A protein surface that mixes charged, polar and hydrophobic groups across helices, strands and loops poses a chemical problem: a binder must cover the greasy side chains while replacing the hydrogen bonds that polar groups make with water. Here an antibody Fv faces such a site on UPF0102 protein COU91_01690, from unclassified Candidatus Saccharibacteria. All structures and binding effects come from computation, not from measurement.

Target sequence, possibly a single domain: MKTTARGNQAETAVAQQLAHEGYEIIAQNWKTSRCEIDVVARKRGIVYFVEVKYRGSMAQGTGLDYITPSKLRRLHFSARVWNQHHGWEGDWRILAAAVTTDGQDYIVQEIIELE

Starting antibody: VH: QVQLQESGPGLVKPSETLSLTCTVSGGRELFLRSYWGWIRQPPGKGLEWIGSIRYTGSSYYNPSLKSRVTISVDTSKNQFSLKMNSMTAADTAVYYCARDQFILRITDENQSSSLLLYWGQGTLVTVSS VL: QSALTQPPSVSGAPGQRVAISCTGSSAFSGGGMQVHWYQQLPRTAPKLLIYGNSNRHSGVPDRFSGSQSGTSASLVITGLQPEDEADYFCQSSDSSQNALVFGTGTKVTVL

Structure prediction before any mutation:
């Protein structure tokens, strides 16, 4: 269970930026007993599963180095669970986003397509 | 460390198309991580945002200019470009490129905005009649 | 064309306080207005000064401060110095049009 208000707010910032870019936001904080997807979005017939990483600071070489091979495998598993639950047979992709805060504002530092 | 540099012709004839390019120095990862924007300023006047783009081609534009503006990206060269059709004397301005960074403040009603970081030095474009 | 209005000019002697207003329409106040401020020295590109109403960008002296209330924001310069002579622009976003909007600009003159 994701329990931090700041984690949820970071997901909202990413969702709103994607909506600004013309994505349809399908779900935020989608959960089952064994997996969680931060944001699910769709654009031009492709579903995007978004992993959002909140950090207090991006001061030192942070980028998306934090996406390990094991975390990427878990993201793929969660995407396939979502696809099965929703009957999605089309194209899909994984996005990773980094968000920082200055105490009041959530700053979307990056959104990168993985693979 | 990030540097942006505008390039293109300084003189454009009325009714023709302006074409400018911004080159982003500071690594390919930064280029792929950010939005990039175009802003202009007529001599002695205020600033006007034209539009912004991300490396995937996803873009958004100033509604008052949208009908004649196209912004594009060339990821192989870490460049993004502006094309503006049907130029007139009113389009004479210094054109800047900048990094566009999205910010959300979460309250009962969410507030989003973008701010402009890492401005280029600007290039004057004159539309001569 | 801009929905953010600033006074065209303000002036002060060295050491004095000046304030620059930035007034928007209700289009900016739905959910609370976020205002950024830029300083533009003569013949140079603008530089970010204040973001998110009140946060100073890295390297900005603490004599610069920002605030926001309702449909209005304010940039205050205390202890005015000759190098503060510049144009100042506020900027916000109109979420209904997905557009960045600059204020009309204020010239600060140091007497």
């Amino acid at each position: 269970m994701k329990t931090t208000a700041r984690g949820n707010q970071a997901e909202t910032a990413v969702a709103q930026q994607l909506a600004h870019e013309g994505y349809e936001i399908i779900a935020q904080n989608w959960k089952t007993s064994r997996c969680e997807i931060d944001v699910v979005a769709r654009k031009r017939g492709i579903v995007y599963f978004v992993e959002v990483k909140y950090r207090g600071s991006m001061a030192q070489g942070t980028g998306l180095d934090y996406i390990t091979p094991s975390k990427l495998r878990r993201l793929h598993f969660s995407a396939r669970v979502w696809n099965q639950h929703h009957g999605w047979e089309g194209d899909w992709r994984i996005l990773a986003a980094a968000v920082t805060t200055d105490g009041q504002d959530y700053i979307v530092q990056e959104i990168i397509e993985l693979e | 460390q990030v540097q942006l540099q505008e390039s293109g012709p300084g003189l454009v004839k009325p009714s023709e198309t302006l074409s400018l390019t911004c080159t982003v120095s500071g690594g390919r990862e930064l280029f792929l991580r950010s939005y990039w924007g175009w802003i202009r300023q007529p001599p002695g006047k205020g600033l006007e945002w034209i539009g912004s783009i991300r490396y995937t081609g996803s873009s958004y534009y100033n509604p008052s200019l949208k009908s004649r503006v196209t912004i594009s990206v060339d990821t192989s060269k870490n460049q993004f470009s502006l094309k503006m059709n049907s130029m007139t004397a009113a389009d004479t301005a210094v054109y800047y490129c900048a990094r566009d960074q999205f910010i959300l403040r979460i309250t009962d009603e969410n507030q989003s905005s973008s701010l402009l970081l890492y401005w280029g030095q600007g290039t004057l474009v004159t539309v001569s009649s | 064309q801009s929905a953010l209005t600033q006074p065209p000019s303000v002036s002060g002697a060295p050491g004095q306080r000046v304030a620059i207003s930035c007034t928007g329409s209700s289009a900016f106040s739905g959910g609370g207005m976020q205002v950024h401020w830029y300083q533009q020295l003569p013949r140079t590109a603008p530089k970010l000064l204040i973001y998110g109403n009140s946060n100073r960008h890295s390297g900005v002296p603490d004599r610069f401060s920002g605030s926001q209330s309702g449909t209005s924001a304010s940039l205050v310069i205390t202890g005015l110095q000759p190098e503060d002579e510049a144009d100042y622009f506020c900027q916000s976003s109109d979420s209904s049009q997905n557009a960045l909007v600059f204020g009309t600009g204020t010239k600060v003159t140091v007497l």

Residues are numbered sequentially along each chain. The best design so far serves as the parent sequence for each candidate, beginning with the starting antibody, which has no reliably modelled binding position.

The first candidate carries heavy-chain p.Arg54Phe in CDR-H2, where the arginine has no dependable contacts to assess. It is a poorer predicted binder and is dropped. Its position also remains uncertain, so contacts offer no explanation.

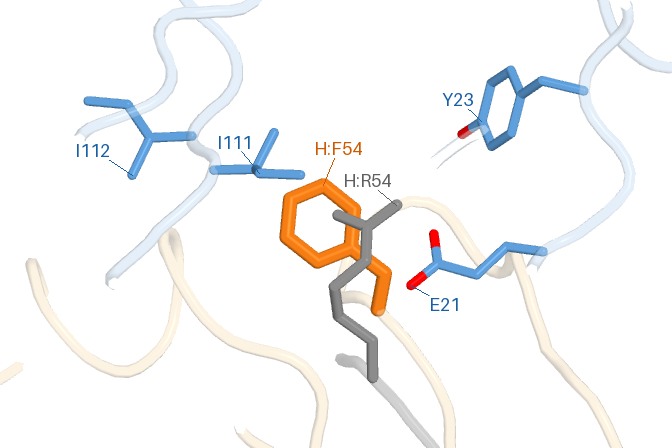
Heavy-chain p.Arg54Phe with target Glu21, Tyr23, Ile111 and Ile112, showing the old side chain in gray, the new one in orange and target residues in blue. Throughout, dashed lines are the polar contacts of just the one model drawn; the text follows the consensus of the predictions, so the two can differ.

Light-chain p.Asn55Lys changes a CDR-L2 asparagine, likewise without established contacts. The mutation is expected to help and enters the parent sequence. A defined complex emerges, with the lysine forming salt bridges to target Asp102 and Asp105 and a hydrogen bond to Gln104. Its positive charge probably anchors the antibody at this acidic patch.

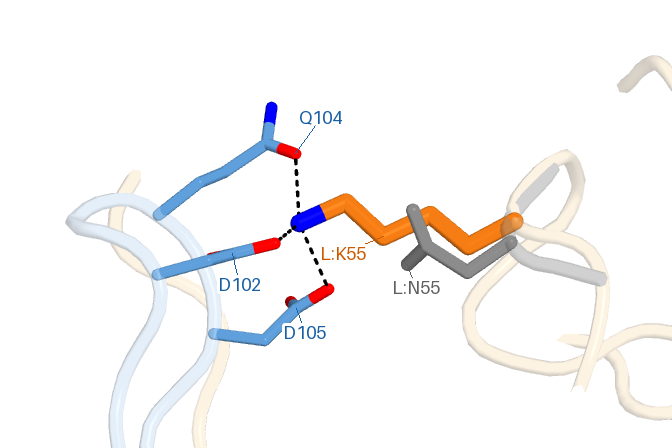
Light-chain p.Asn55Lys with target Asp102, Gln104 and Asp105.

Heavy-chain p.Arg54Phe is next paired with p.Gly57Asp. In the parent sequence, Arg54 forms a salt bridge with target Glu21 and a hydrogen bond to the target Ile111 backbone, while Gly57 has no lasting contact. The pair is expected to hurt greatly and is discarded. The complex becomes undefined, and this candidate alone cannot show which mutation is responsible.

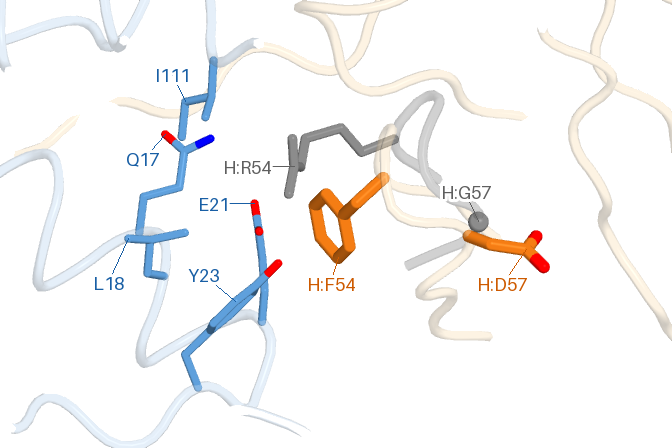
Heavy-chain p.Arg54Phe and p.Gly57Asp with target Gln17, Glu21, Tyr23 and Ile111.

Heavy-chain p.Arg54Phe by itself replaces that same link to target Glu21 and Ile111. The candidate is a far poorer predicted binder, again without a dependable position, and is dropped. Phenylalanine can supply neither polar bond, so this parent sequence apparently relies on them. The aspartate is not needed to explain the preceding result.

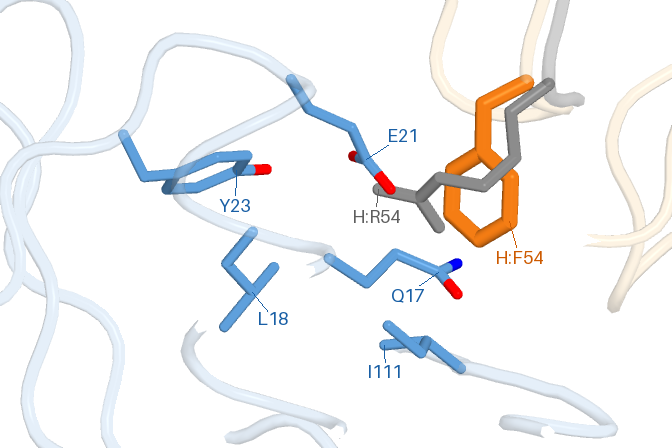
Heavy-chain p.Arg54Phe with target Gln17, Glu21, Tyr23 and Ile111.

Another candidate combines heavy-chain p.Ser34Asn, p.Arg105Ser and p.Ser112Thr with light-chain p.Asn98Thr. Ser34 grazes target Val108 and Gln109, and Ser112 grazes target Gln16. Arg105 forms a salt bridge with target Asp105, and Asn98 hydrogen-bonds to target His20. This far poorer predicted binder is set aside. No reliable complex remains; losing the salt bridge may contribute, but the four effects are inseparable.

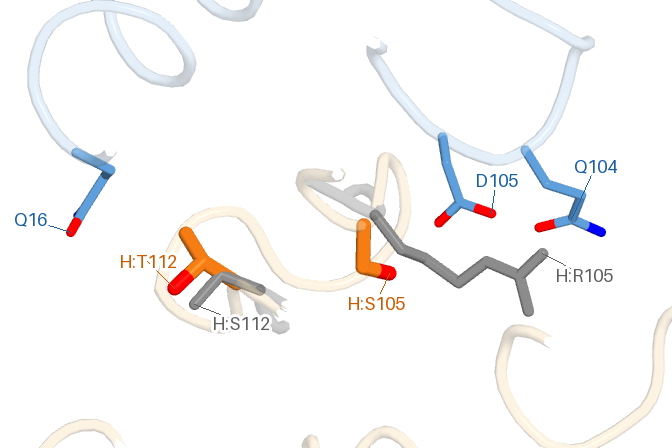
Heavy-chain p.Arg105Ser and p.Ser112Thr with target Gln16, Gln104 and Asp105.

Heavy-chain p.Gln101Ile and p.Ser112Tyr both alter CDR-H3. Gln101 rests against target Ile107 and hydrogen-bonds to Gln109, while Ser112 only brushes target Gln16. Together they are expected to hurt severely and are not kept. The antibody cannot be placed reliably, perhaps because isoleucine lacks a hydrogen-bonding side chain or because tyrosine needs too much room.

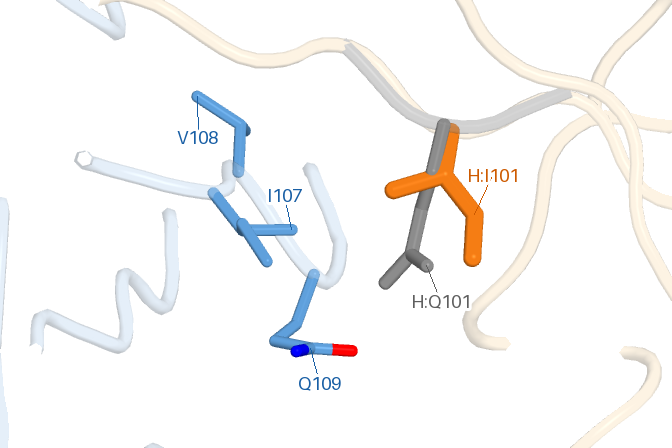
Heavy-chain p.Gln101Ile with target Ile107, Val108 and Gln109.

Heavy-chain p.Tyr35Asn and p.Phe102Met replace two aromatic residues. Tyr35 lies against target Gln17 and Glu21, hydrogen-bonding to the latter. Phe102 covers target Gln16, Gln17 and Val108 and pairs with the Val108 backbone. The result is a poorer predicted binder, so the parent sequence stands. Asn35 keeps only the hydrogen bond, and Met102 touches target Gln17 and His20 but leaves Val108. A second backbone bond, from heavy-chain Ile106 to target Gln104, also disappears, suggesting a looser hold on the strand.

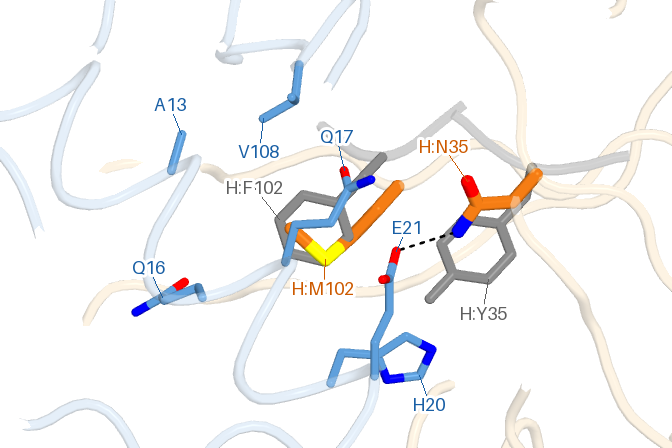
Heavy-chain p.Phe102Met and p.Tyr35Asn with target Gln16, Gln17, His20, Glu21 and Val108.

Heavy-chain p.Arg33Leu is then combined with p.Arg54Phe. Arg33, in CDR-H1, only skims target Gly61, Gln109 and Glu110, whereas Arg54 bonds to target Glu21 and Ile111. The combination is expected to help, and both mutations are carried forward. The antibody shifts: Leu33 nestles against target Tyr23, Leu95 and Ile111 and makes a backbone hydrogen bond to Gln17, while Phe54 lies against target Glu21. Because Phe54 alone is expected to hurt this parent sequence, the leucine's hydrophobic packing probably makes the difference. Whether Phe54 adds anything is untested.

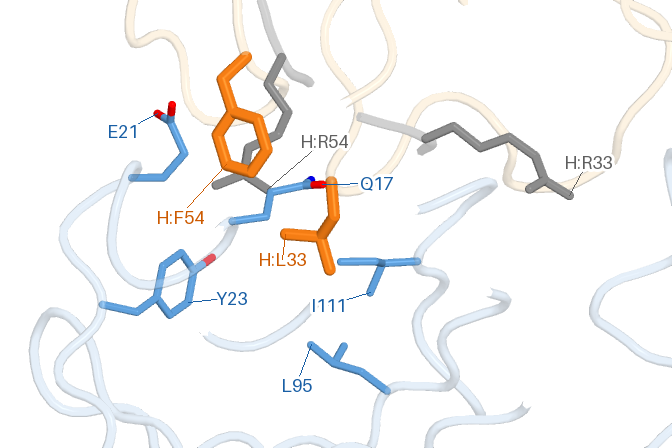
Heavy-chain p.Arg33Leu and p.Arg54Phe with target Gln17, Tyr23, Leu95 and Ile111, the old antibody overlaid on the new position.

Heavy-chain p.Tyr35Arg replaces a tyrosine that now touches target Gln17 and hydrogen-bonds to His20 and Glu21. This candidate is a better predicted binder and becomes the parent sequence. Arg35 simply rests against target Glu21, but heavy-chain Leu33 trades its bond to target Gln17 for backbone pairing with Ile111, and heavy-chain Thr56 gains a hydrogen bond to target Lys43. The benefit may come from this adjustment and from placing positive charge near the glutamate.

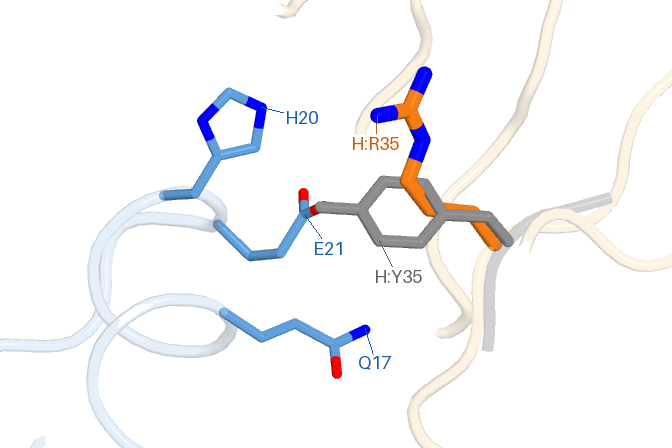
Heavy-chain p.Tyr35Arg with target Gln17, His20 and Glu21.

Heavy-chain p.Arg28Met, p.Leu33Glu, p.Arg99Phe and p.Ile106Val are introduced together. Arg28 forms a salt bridge with target Asp65, and Leu33 contacts target Leu95 and Ile111. Arg99 hydrogen-bonds to the target Gln109 backbone, and Ile106 sits against target Gln9 and Tyr106. The set is expected to hurt substantially and is rejected. The modelled complex loses definition. A carboxylate in the hydrophobic patch is a plausible cause, as is removing two bonded arginines.

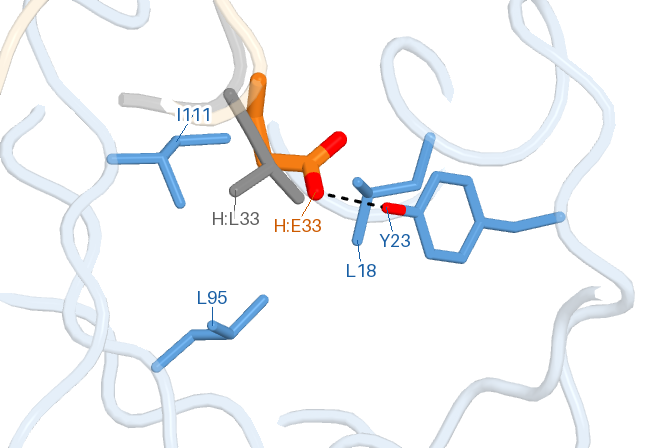
Heavy-chain p.Leu33Glu with target Leu18, Tyr23, Leu95 and Ile111.

Heavy-chain p.Arg105Thr and p.Ile106Ser change neighbouring CDR-H3 residues. Arg105 is charge-paired with target Asp105, while Ile106 touches target Gln9 and Tyr106 and bonds to the Gln104 backbone. A far poorer predicted binder results, leaving the parent sequence unchanged. Thr105 hydrogen-bonds to target Asp105, and Ser106 keeps the backbone bond while adding a hydrogen bond to target Gln9. These small polar groups probably cannot replace the lost charge and bulk, and heavy-chain packing against target Gln16 and Val108 also recedes.

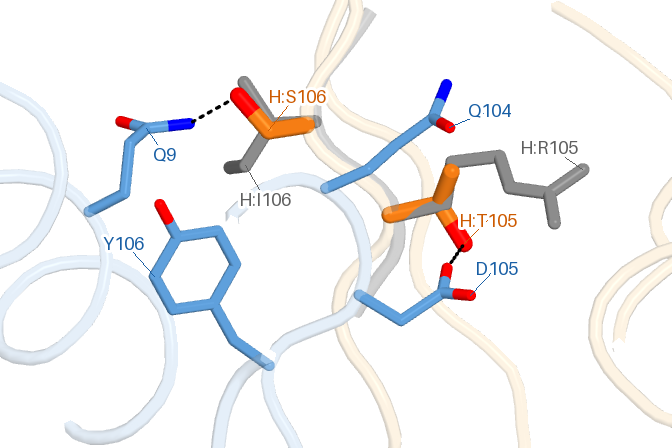
Heavy-chain p.Ile106Ser and p.Arg105Thr with target Gln9, Gln104, Asp105 and Tyr106.

The next candidate carries heavy-chain p.Gly57Asp and p.Ile106Phe. Gly57 has no persistent partner, and Ile106 contacts target Gln9, Gln104 and Tyr106. These mutations are expected to help and are retained. Asp57 forms salt bridges with target Lys43 and Arg44. Phe106 preserves the isoleucine's contacts and also reaches target Thr12. Complementary charge and broader packing could each contribute.

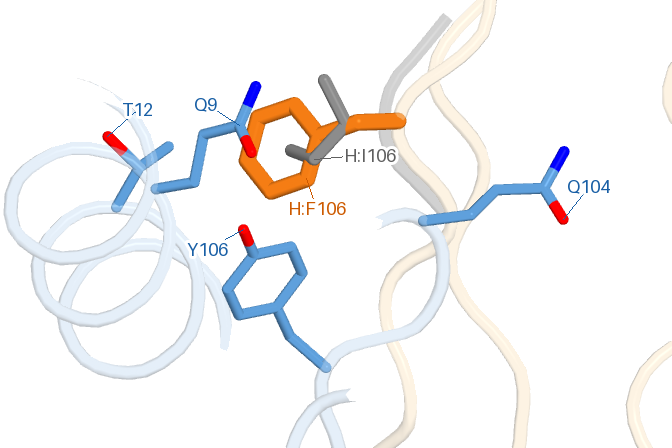
Heavy-chain p.Ile106Phe with target Gln9, Thr12, Gln104 and Tyr106.

Heavy-chain p.Arg105Ser is paired with light-chain p.Tyr51His. The arginine holds its salt bridge to target Asp105, and the framework tyrosine lightly touches target Asp105 and Ile107. The candidate is a poorer predicted binder and is dropped. Ser105 hydrogen-bonds to the aspartate and His51 rests against it. Losing the charge pair is a likely cause, consistent with the earlier replacements of heavy-chain Arg105, although none isolates it.

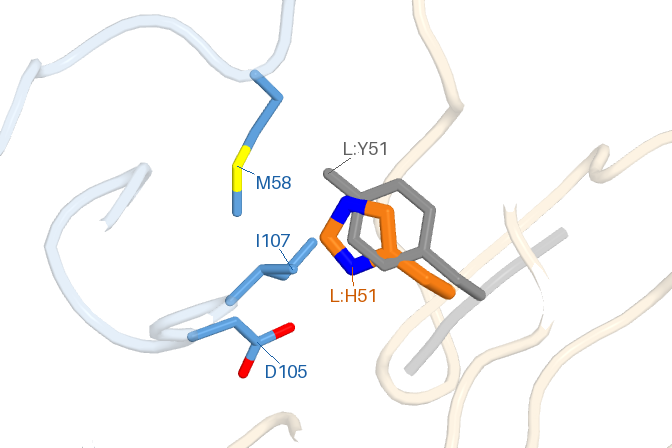
Light-chain p.Tyr51His with target Met58, Asp105 and Ile107.

Heavy-chain p.Phe31Ser, p.Gln101Asn, p.Ser114Phe and p.Leu117Gln form another candidate. Phe31 skims target Ile111, Ile112 and Glu113, and Gln101 hydrogen-bonds to the backbone of target Val108 and Gln109. Ser114 lacks a regular contact, and Leu117 brushes target Gln109. The group is expected to help, and all four are kept. Asn101 preserves both bonds and adds packing against target Ile107, Phe114 meets target His20, and Gln117 hydrogen-bonds to target Gln109. Ser31 remains marginal. The added contacts plausibly explain the gain, but no single mutation can be credited.

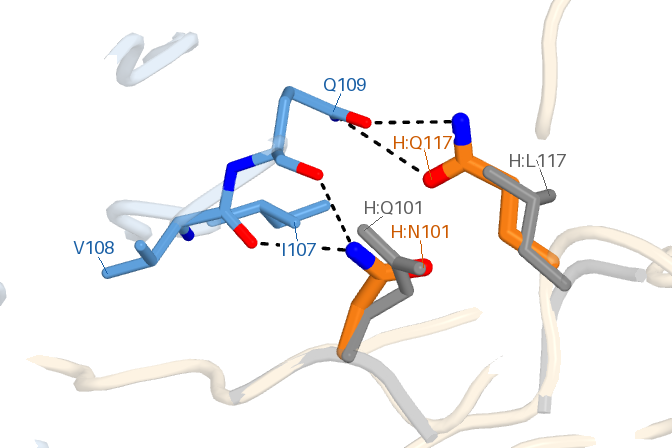
Heavy-chain p.Gln101Asn and p.Leu117Gln with target Ile107, Val108 and Gln109.

This candidate is the best overall, a far better predicted binder than the starting antibody, with a confidently modelled interface.

Final antibody: VH: QVQLQESGPGLVKPSETLSLTCTVSGGRELSLLSRWGWIRQPPGKGLEWIGSIFYTDSSYYNPSLKSRVTISVDTSKNQFSLKMNSMTAADTAVYYCARDNFILRFTDENQSSFLLQYWGQGTLVTVSS VL: QSALTQPPSVSGAPGQRVAISCTGSSAFSGGGMQVHWYQQLPRTAPKLLIYGNSKRHSGVPDRFSGSQSGTSASLVITGLQPEDEADYFCQSSDSSQNALVFGTGTKVTVL

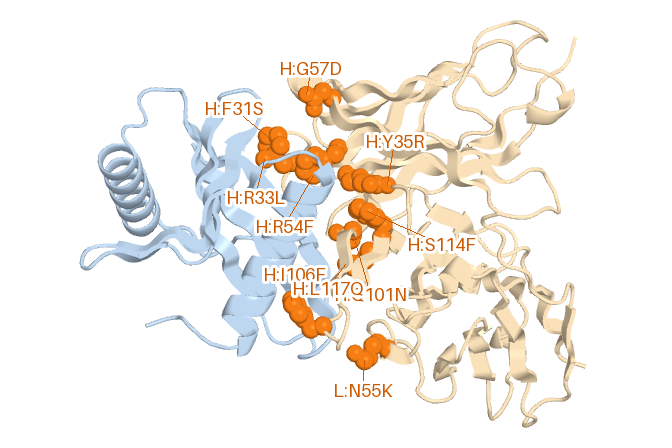
The final complex, with the target in pale blue, the antibody in pale orange and side chains that differ from the start as orange spheres.

For this target, the predictions favor backbone pairing supported by hydrophobic packing and matched charges. Heavy-chain Phe102, Leu104 and Phe106 pair with the backbone of target Val108, Tyr106 and Gln104, while their bulky side chains cover the adjacent helix. Heavy-chain Leu33 supplies a hydrophobic group for target Leu95 and Ile111. Polar heavy-chain Arg99, Asn101 and Gln117 bond around target Gln109, and aromatic heavy-chain Phe114 covers target His20.

The favored charges are positive at light-chain 55 and heavy-chain 105, facing the target's Asp102 and Asp105 patch, positive at heavy-chain 35, which ultimately forms a salt bridge with target Glu21, and negative at heavy-chain 57, facing target Lys43 and Arg44. The predictions argue against charge at heavy-chain 33, smaller side chains at heavy-chain 102, 105 and 106, and a nonpolar one at heavy-chain 101, though these cautions rest on combined mutations. They also disfavor replacing heavy-chain Arg54 with phenylalanine unless another anchor, such as heavy-chain Leu33, accompanies the change.